Side-chain swaps in a minibinder against an anti-anti-sigma factor

The target is an anti-anti-sigma factor from Vibrionaceae.

Target sequence: MDCLLGESLEISTVMDAKIQYAEWLKQSSLLRVNASQVSKVDTAGVQLLASLFVSAKQLNVAIELSESSAVLTEAFVTLGLTSVFNDETDG

Starting binder sequence: SSLKENLELFNRIVAAYEKGDISEEAREEFASLSDEEKAEVFREMARRMEEVREMVREQVGGDPELLEKIEEHNDRFSEAVRRVIEEQ

Backbone model:
């Protein structure tokens, strides 16, 4: 299932995202999360996205992150969450 | 201004604070809100932060190393929010 992230992953949008992420986890055994539109993030938004990836793995829902923006990539590196979003660091 | 717009504004102040910067435009605009509007933002920020922490703790509780990293960053974010609130 293709899952498009919105432009903002921030505390102002996390309640809508929480609902959306819960729905994605119920709807498919495969989530292809696309981050191409993400331009703004904060700690709350990135942490909630991390919880989606962790929850998917715990529920045996396959999940991958694609087209991560520089702003999002820098944020999960800064927060020490790179391993949550990357199953394999194959360059 | 709607609550969502005011949350976005406040979060710009918090984000700047976390970088060691000041967003003068956001601070001036937020300062123009009524005391009631500001209080609503502070309550909603606290509520959302608690919900995110609760959800994350529940879903990553099986990985204690990851949970510790997540909790550390959530604690730092919460502290930044608290300090910015004290400044308003």
């Amino acid at each position: 299932m293709d899952c498009l992230l919105g432009e903002s992953l921030e505390i102002s949008t996390v309640m809508d995202a929480k609902i959306q992420y819960a729905e994605w986890l119920k709807q498919s055994s495969l989530l292809r999360v696309n981050a191409s539109q993400v331009s703004k993030v904060d700690t709350a938004g990135v942490q909630l996205l991390a919880s989606l990836f962790v929850s998917a793995k715990q529920l045996n829902v396959a999940i991958e992150l694609s087209e991560s923006s520089a702003v999002l990539t820098e944020a999960f590196v800064t927060l020490g969450l790179t391993s949550v979003f990357n199953d394999e660091t194959d360059g | 201004s709607s609550l969502k717009e005011n949350l976005e504004l406040f979060n710009r102040i918090v984000a700047a604070y976390e970088k060691g910067d000041i967003s003068e435009e956001a601070r001036e605009e937020f300062a123009s809100l009524s005391d009631e509007e500001k209080a609503e933002v502070f309550r909603e920020m606290a509520r959302r932060m608690e919900e995110v922490r609760e959800m994350v703790r529940e879903q990553v509780g099986g990985d204690p190393e990851l949970l510790e990293k997540i909790e550390e960053h959530n604690d730092r974010f919460s502290e930044a929010v608290r300090r910015v609130i004290e400044e308003q």

Every structure here, and every gain, loss or tie in binding, is a computed estimate rather than a measurement.

The first mutant carries E51Q, and the model predicts essentially unaltered binding relative to the reference, the best design so far. Binder Glu51, in helix 3, rests against target Met15 and forms a salt bridge with target Lys18. Glutamine keeps the Met15 contact but gives up the charge pair, which therefore seems dispensable. The starting design remains the reference.

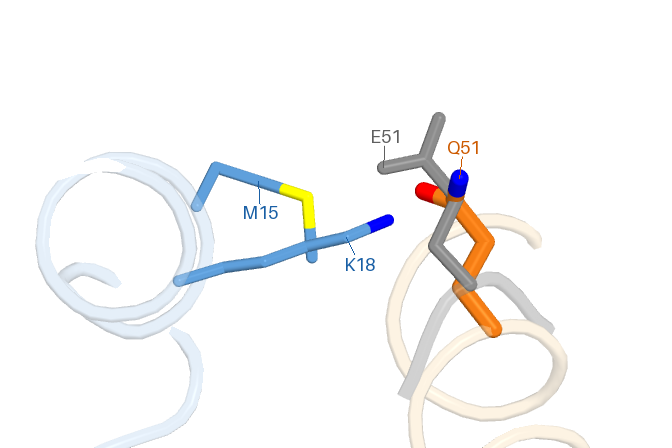
E51Q beside target Met15 and Lys18, with the old side chain gray, the new one orange and target residues blue. Dashes in these pictures mark polar contacts in a single prediction; the text counts only contacts that most of the models share.

Predicted affinity after M49D stands below that of the reference. Binder Met49, also in helix 3, lies against target Ile11. With aspartate the model finds no dependable bound arrangement, so the new contacts are unknown. A short, charged side chain is plausibly a poor partner for isoleucine, and Met49 stays.

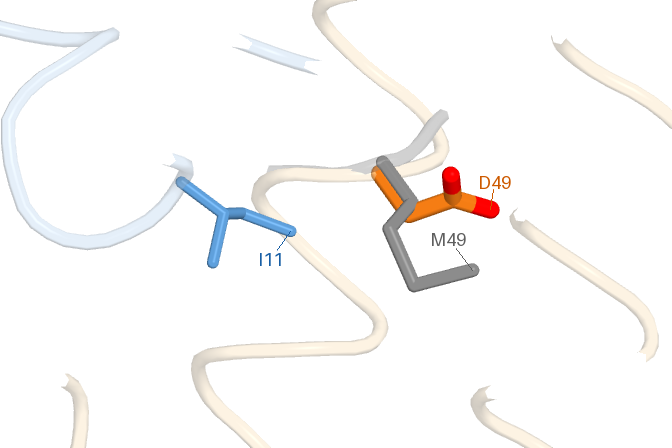
M49D near target Ile11.

M55I, within the binding face of helix 3, strongly favors binding in the prediction. Methionine and isoleucine both meet target Lys18 and Leu48, so the contacts do not explain the gain. One possibility is that a less flexible hydrophobic side chain loses less freedom on binding. This mutant becomes the reference.

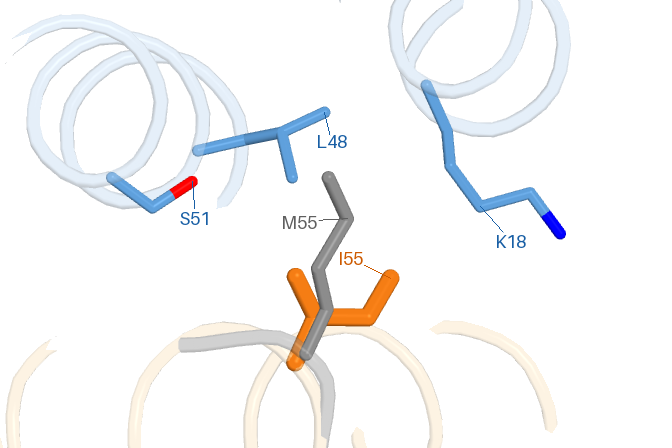
M55I with target Lys18, Leu48 and Ser51.

With the reference as the baseline, N11A and I70L together raise computed affinity. In helix 1, binder Asn11 hydrogen-bonds to target Glu10 and Asp42 and touches target Ile11, whereas alanine only grazes that region. In helix 4, Leu70 keeps the contacts of isoleucine with target Gln47 and Leu81. Hydrogen bonds appear elsewhere, from binder Glu18 to target Thr43 and from binder Lys69 and His73 to the target backbone at Gly80 and Leu79. Neither swap can be credited alone, and both carry forward.

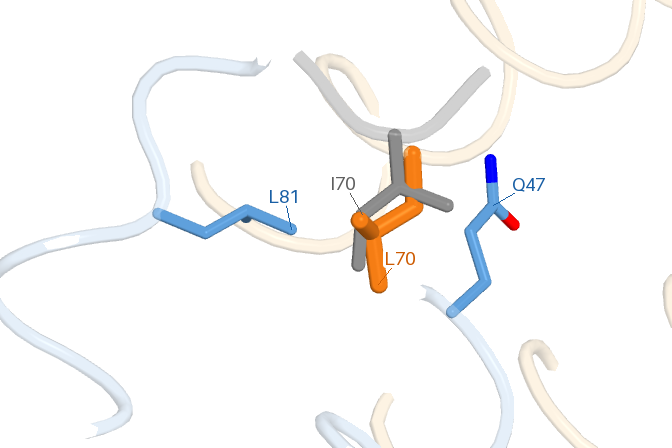
I70L with target Gln47 and Leu81.

Carrying L66M and K69F in helix 4, the binder forms a weaker predicted interaction than the reference does. Met66 meets target Val84, as leucine does. Phe69 leans against target Gly80 and Leu81 but cannot make lysine's hydrogen bond to the Gly80 backbone, and binder Gln59 loses a backbone hydrogen bond with target Gln58. Either swap could be responsible, and neither is kept.

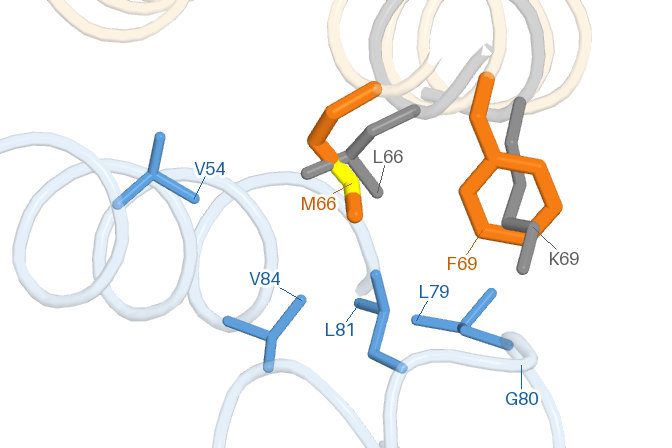
L66M and K69F near target Val54, Leu79, Gly80, Leu81 and Val84.

Modeling suggests that, upon E8G and K69E, the binder roughly retains its affinity. Binder position 8, in helix 1, only brushes target Ser12 before and after. Glu69 gives up the hydrogen bond to target Gly80, while binder Arg12 gains a salt bridge with target Glu10. The Lys69 bond thus appears expendable, although compensation is possible. The reference is unchanged.

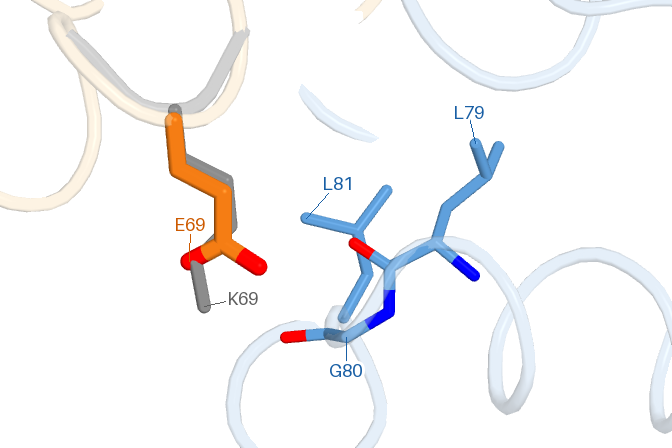
K69E beside target Leu79, Gly80 and Leu81.

For H73Q, the model predicts improved binding. Binder His73, in helix 4, sits against target Leu79 and hydrogen-bonds to its backbone. Glutamine preserves this and adds a hydrogen bond to target Gln47, while binder Val52 comes into contact with target Ala44. A flexible amide that can both donate and accept hydrogen bonds probably suits the task of bridging these partners. Gln73 joins the reference.

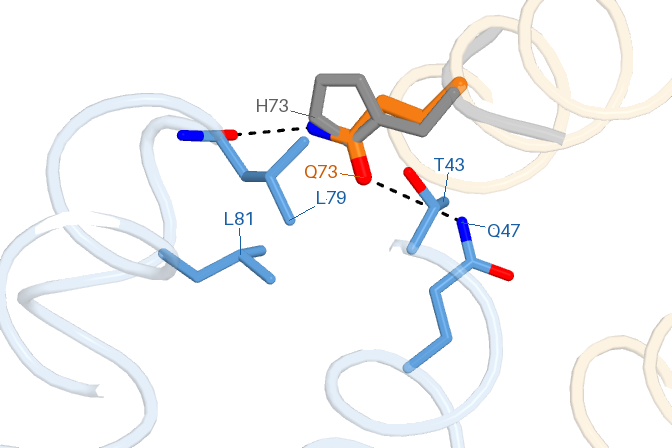
H73Q among target Thr43, Gln47, Leu79 and Leu81.

Computed affinity after Q59F falls far below that of the reference. Binder Gln59, in helix 3, touches target Ser51, hydrogen-bonds to target Ser55 and makes a backbone hydrogen bond with target Gln58. Phenylalanine keeps the backbone bond and lies against both serines, but cannot hydrogen-bond to Ser55. A bulky nonpolar ring likely fits badly over these small polar residues. The swap is dropped.

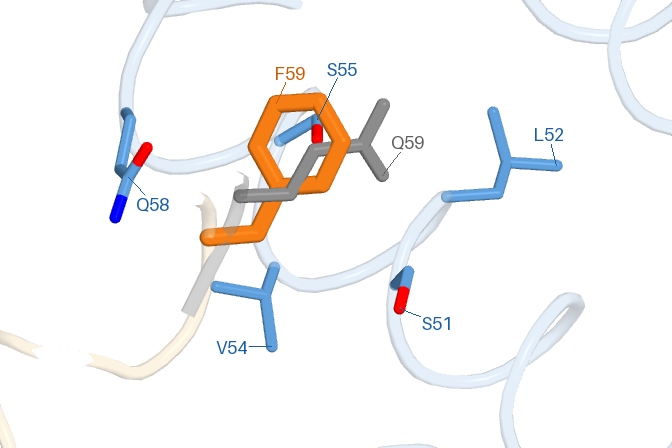
Q59F with target Ser51, Leu52, Val54, Ser55 and Gln58.

L66W, on the binding face of helix 4, heavily disfavors predicted binding. Leucine touches target Val84, and tryptophan reaches target Leu81 as well. However, binder Leu70 loses its own contact with Leu81, and binder Lys69 loses its bond to target Gly80. The large indole seems to crowd its neighbors away from the target, so Leu66 stays.

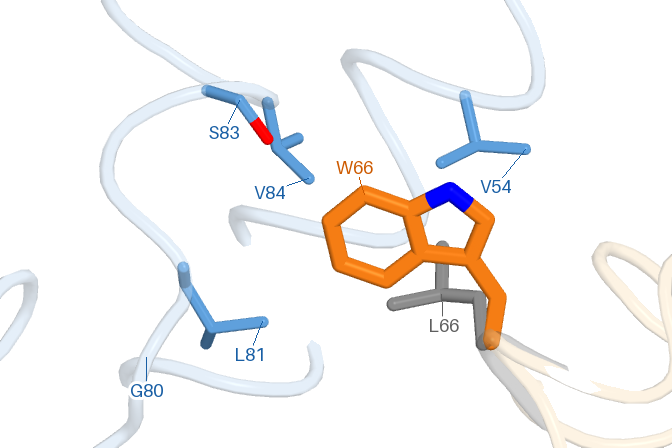
L66W near target Val54, Gly80, Leu81, Ser83 and Val84.

Against the reference, V52H raises modeled affinity. Binder Val52, in helix 3, contacts target Val14 and Ala44. Histidine gives up Val14, keeps Ala44 and hydrogen-bonds to target Gln47. Nearby, binder Ile55 loses target Leu48, binder Gln59 loses its bond to target Ser55, and binder Val60 shifts from target Val54 to Ser51. The new polar link to Gln47 may outweigh these losses, and this mutant becomes the reference.

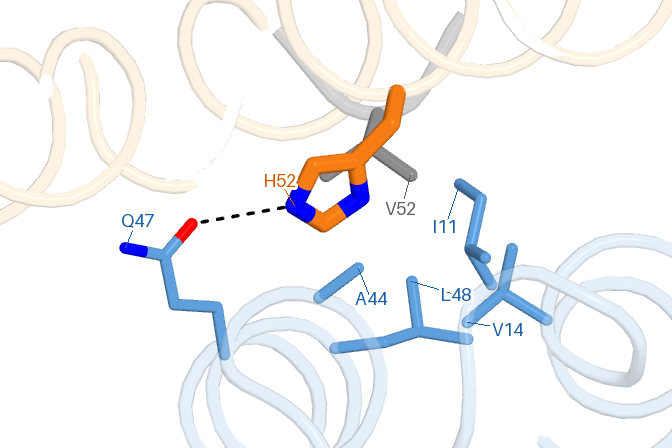
V52H among target Ile11, Val14, Ala44, Gln47 and Leu48.

With I55F, the binder's predicted interaction about matches that of the reference. Binder Ile55 now touches only target Lys18. Phenylalanine reaches target Leu48 too, and binder Gln59 regains its bond to target Ser55, without evident benefit. The site apparently accepts either a branched or an aromatic hydrophobic group, both having fewer rotatable bonds than methionine. Ile55 is retained.

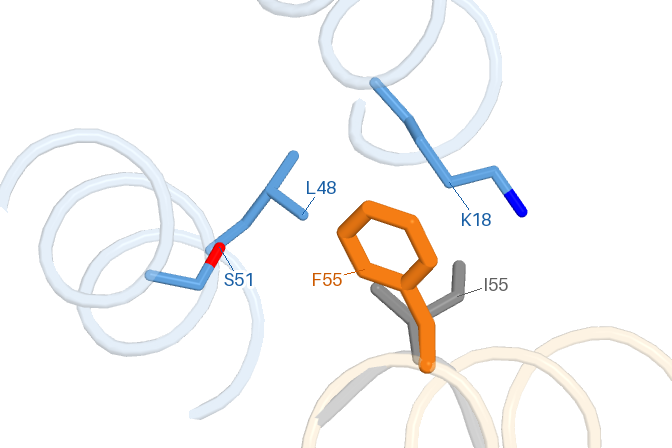
I55F with target Lys18, Leu48 and Ser51.

Modeling suggests that the binder loses affinity upon L70A. Alanine keeps the backbone hydrogen bond with target Gln47 but is too short to reproduce leucine's side-chain contacts with Gln47 and target Leu81. Since isoleucine also makes those contacts, the position seems to need a sizable aliphatic group to fill the space. Leu70 stays.

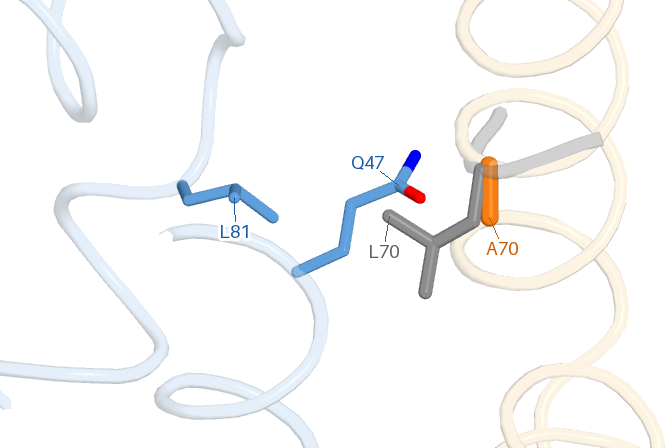
L70A beside target Gln47 and Leu81.

The prediction for S23Y is little change in binding. Binder position 23 lies in a loop, and neither serine nor tyrosine has a persistent contact with the target, which probably explains the indifference. Elsewhere, binder Leu7 picks up target Ser12 and binder Glu18 loses its bond to the backbone of target Thr43. The swap is not adopted.

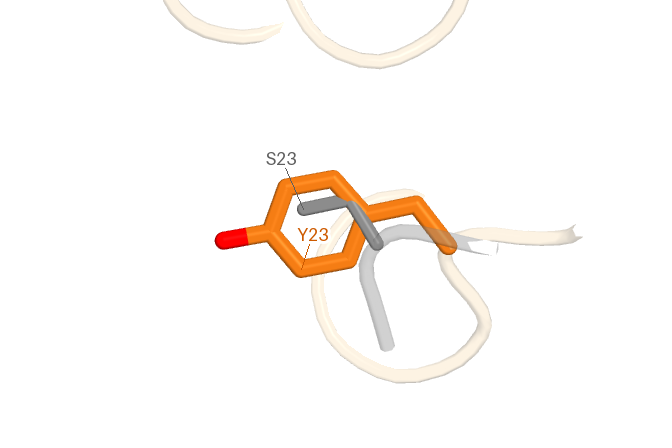
S23Y, with no target residue close enough to be drawn.

Expected affinity after Q59K is about level with that of the reference. Binder Gln59 at this stage simply rests against target Ser51, and lysine does the same, although binder Val60 loses its contact there. Read alongside Q59F, this suggests that the position accepts long, flexible polar side chains, charged or not, more readily than a rigid ring. Gln59 remains.

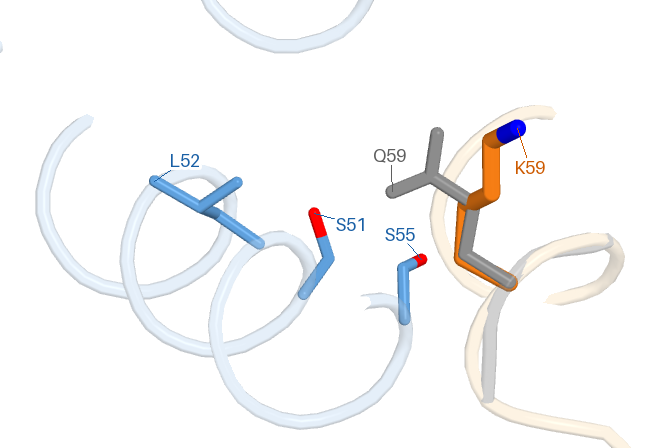
Q59K with target Ser51, Leu52 and Ser55.

H52F, in the binding region of helix 3, disfavors computed binding. Histidine touches target Ala44 and hydrogen-bonds to target Gln47. Phenylalanine spreads across target Ile11, Ala44, Gln47 and Leu48, yet offers no hydrogen bond. Valine and phenylalanine both lack that bond and both trail histidine, so polar pairing appears to matter more here than added nonpolar surface. His52 is kept.

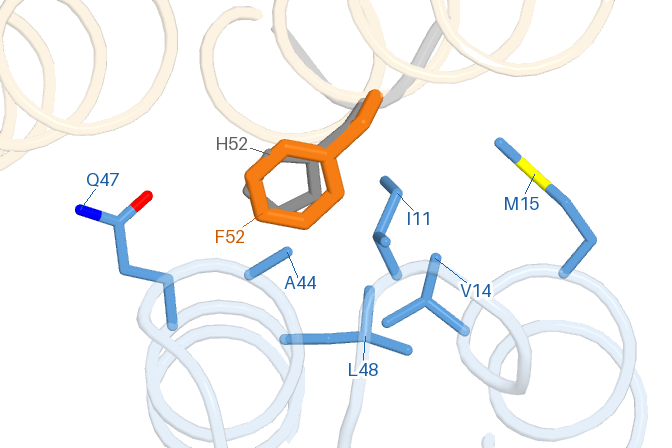
H52F among target Ile11, Val14, Met15, Ala44, Gln47 and Leu48.

Taking the reference as the baseline, E51Y and V56K together lower predicted affinity. Binder Tyr51 keeps the contact with target Met15 but loses the salt bridge to target Lys18. In the same helix, binder Val56 only skims target Gln47 and Ser51, while lysine presses against Gln47. E51Q lost the salt bridge harmlessly, so the ring or the new lysine is the likelier cause, but the two cannot be separated. Both are discarded.

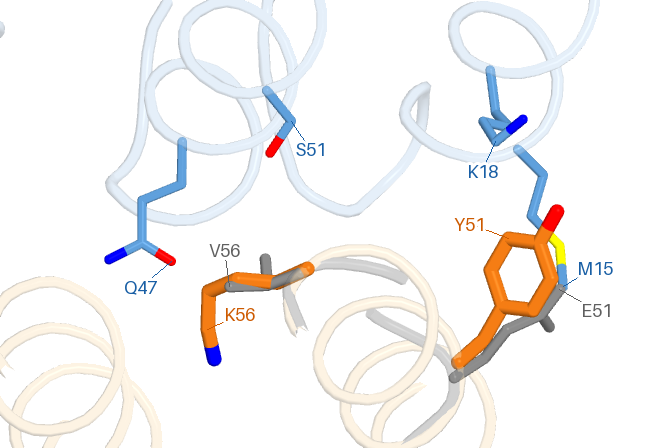
E51Y and V56K near target Met15, Lys18, Gln47 and Ser51.

Carrying N74F, the binder forms a modeled interaction about as strong as that of the reference. Binder Asn74, in helix 4, hydrogen-bonds to target Gln47, whereas phenylalanine lies against target Ala44. Binder Met49 also loses target Ile11, among other shifts. The new nonpolar contact may offset the losses, and not every bond to Gln47 seems essential. Asn74 stays.

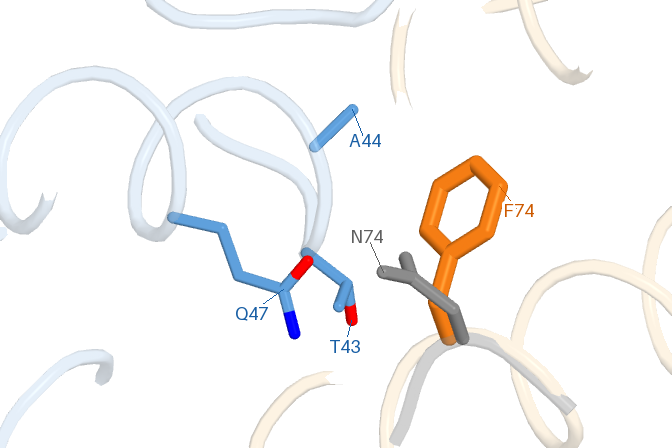
N74F with target Thr43, Ala44 and Gln47.

Modeling suggests that, upon V56I and V60L in helix 3, the binder keeps about the same affinity. Ile56 makes fuller contact with target Gln47 than valine does, and Leu60 meets target Val54 in place of Ser51. Meanwhile binder Leu70 loses target Leu81, so the extra bulk may merely redistribute the packing. The reference is unchanged.

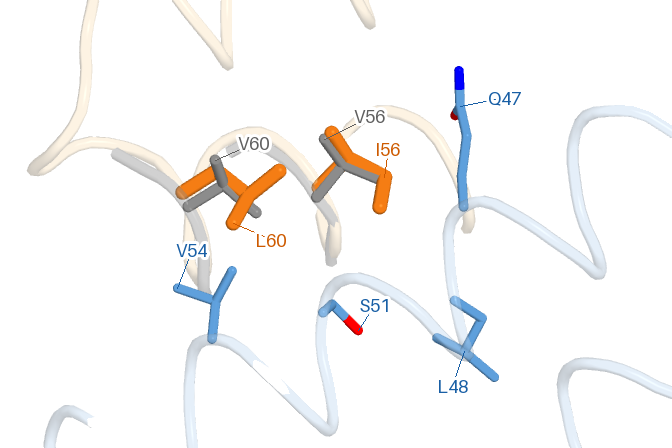
V56I and V60L near target Gln47, Leu48, Ser51 and Val54.

The best design overall carries N11A, V52H, M55I, I70L and H73Q. It is predicted to bind far better than the starting design, with a confidently modeled interface.

Final binder sequence: SSLKENLELFARIVAAYEKGDISEEAREEFASLSDEEKAEVFREMARRMEEHREIVREQVGGDPELLEKLEEQNDRFSEAVRRVIEEQ

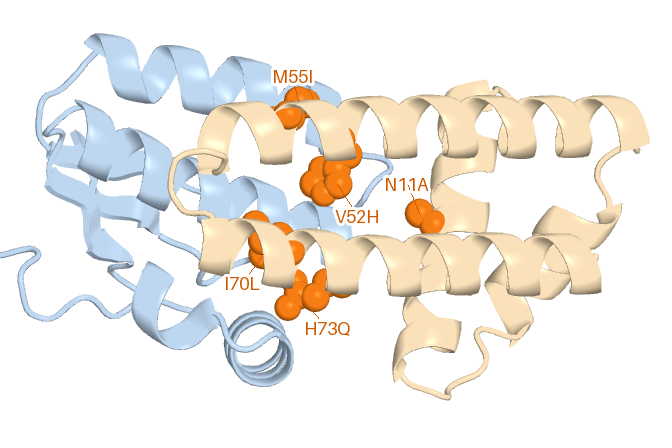
The whole final complex, with the target pale blue, the binder pale orange and side chains that differ from the start as orange spheres.

The predictions favor an interface carried mainly by binder helices 3 and 4, with polar groups around target Gln47. Histidine at binder position 52 and glutamine at 73 each add a hydrogen bond to that residue, and Gln73 also holds the backbone of target Leu79. Flanking hydrophobic side chains matter too: methionine at binder position 49 against target Ile11, isoleucine or phenylalanine at 55 by target Lys18, leucine at 66 against target Val84, and leucine at 70 against target Gln47 and Leu81. Binder position 59, facing target Ser51, does well with glutamine or lysine. Binder Arg48 and Phe77 also contact the target in the final model, but their importance is untested.

The predictions argue against aspartate at binder position 49, alanine at 70, phenylalanine at 52 or 59, and tryptophan at 66, while the charge at 51 appears optional. Touching more of this target is not enough: the models favor side chains that fit the available space and give Gln47 suitable polar partners.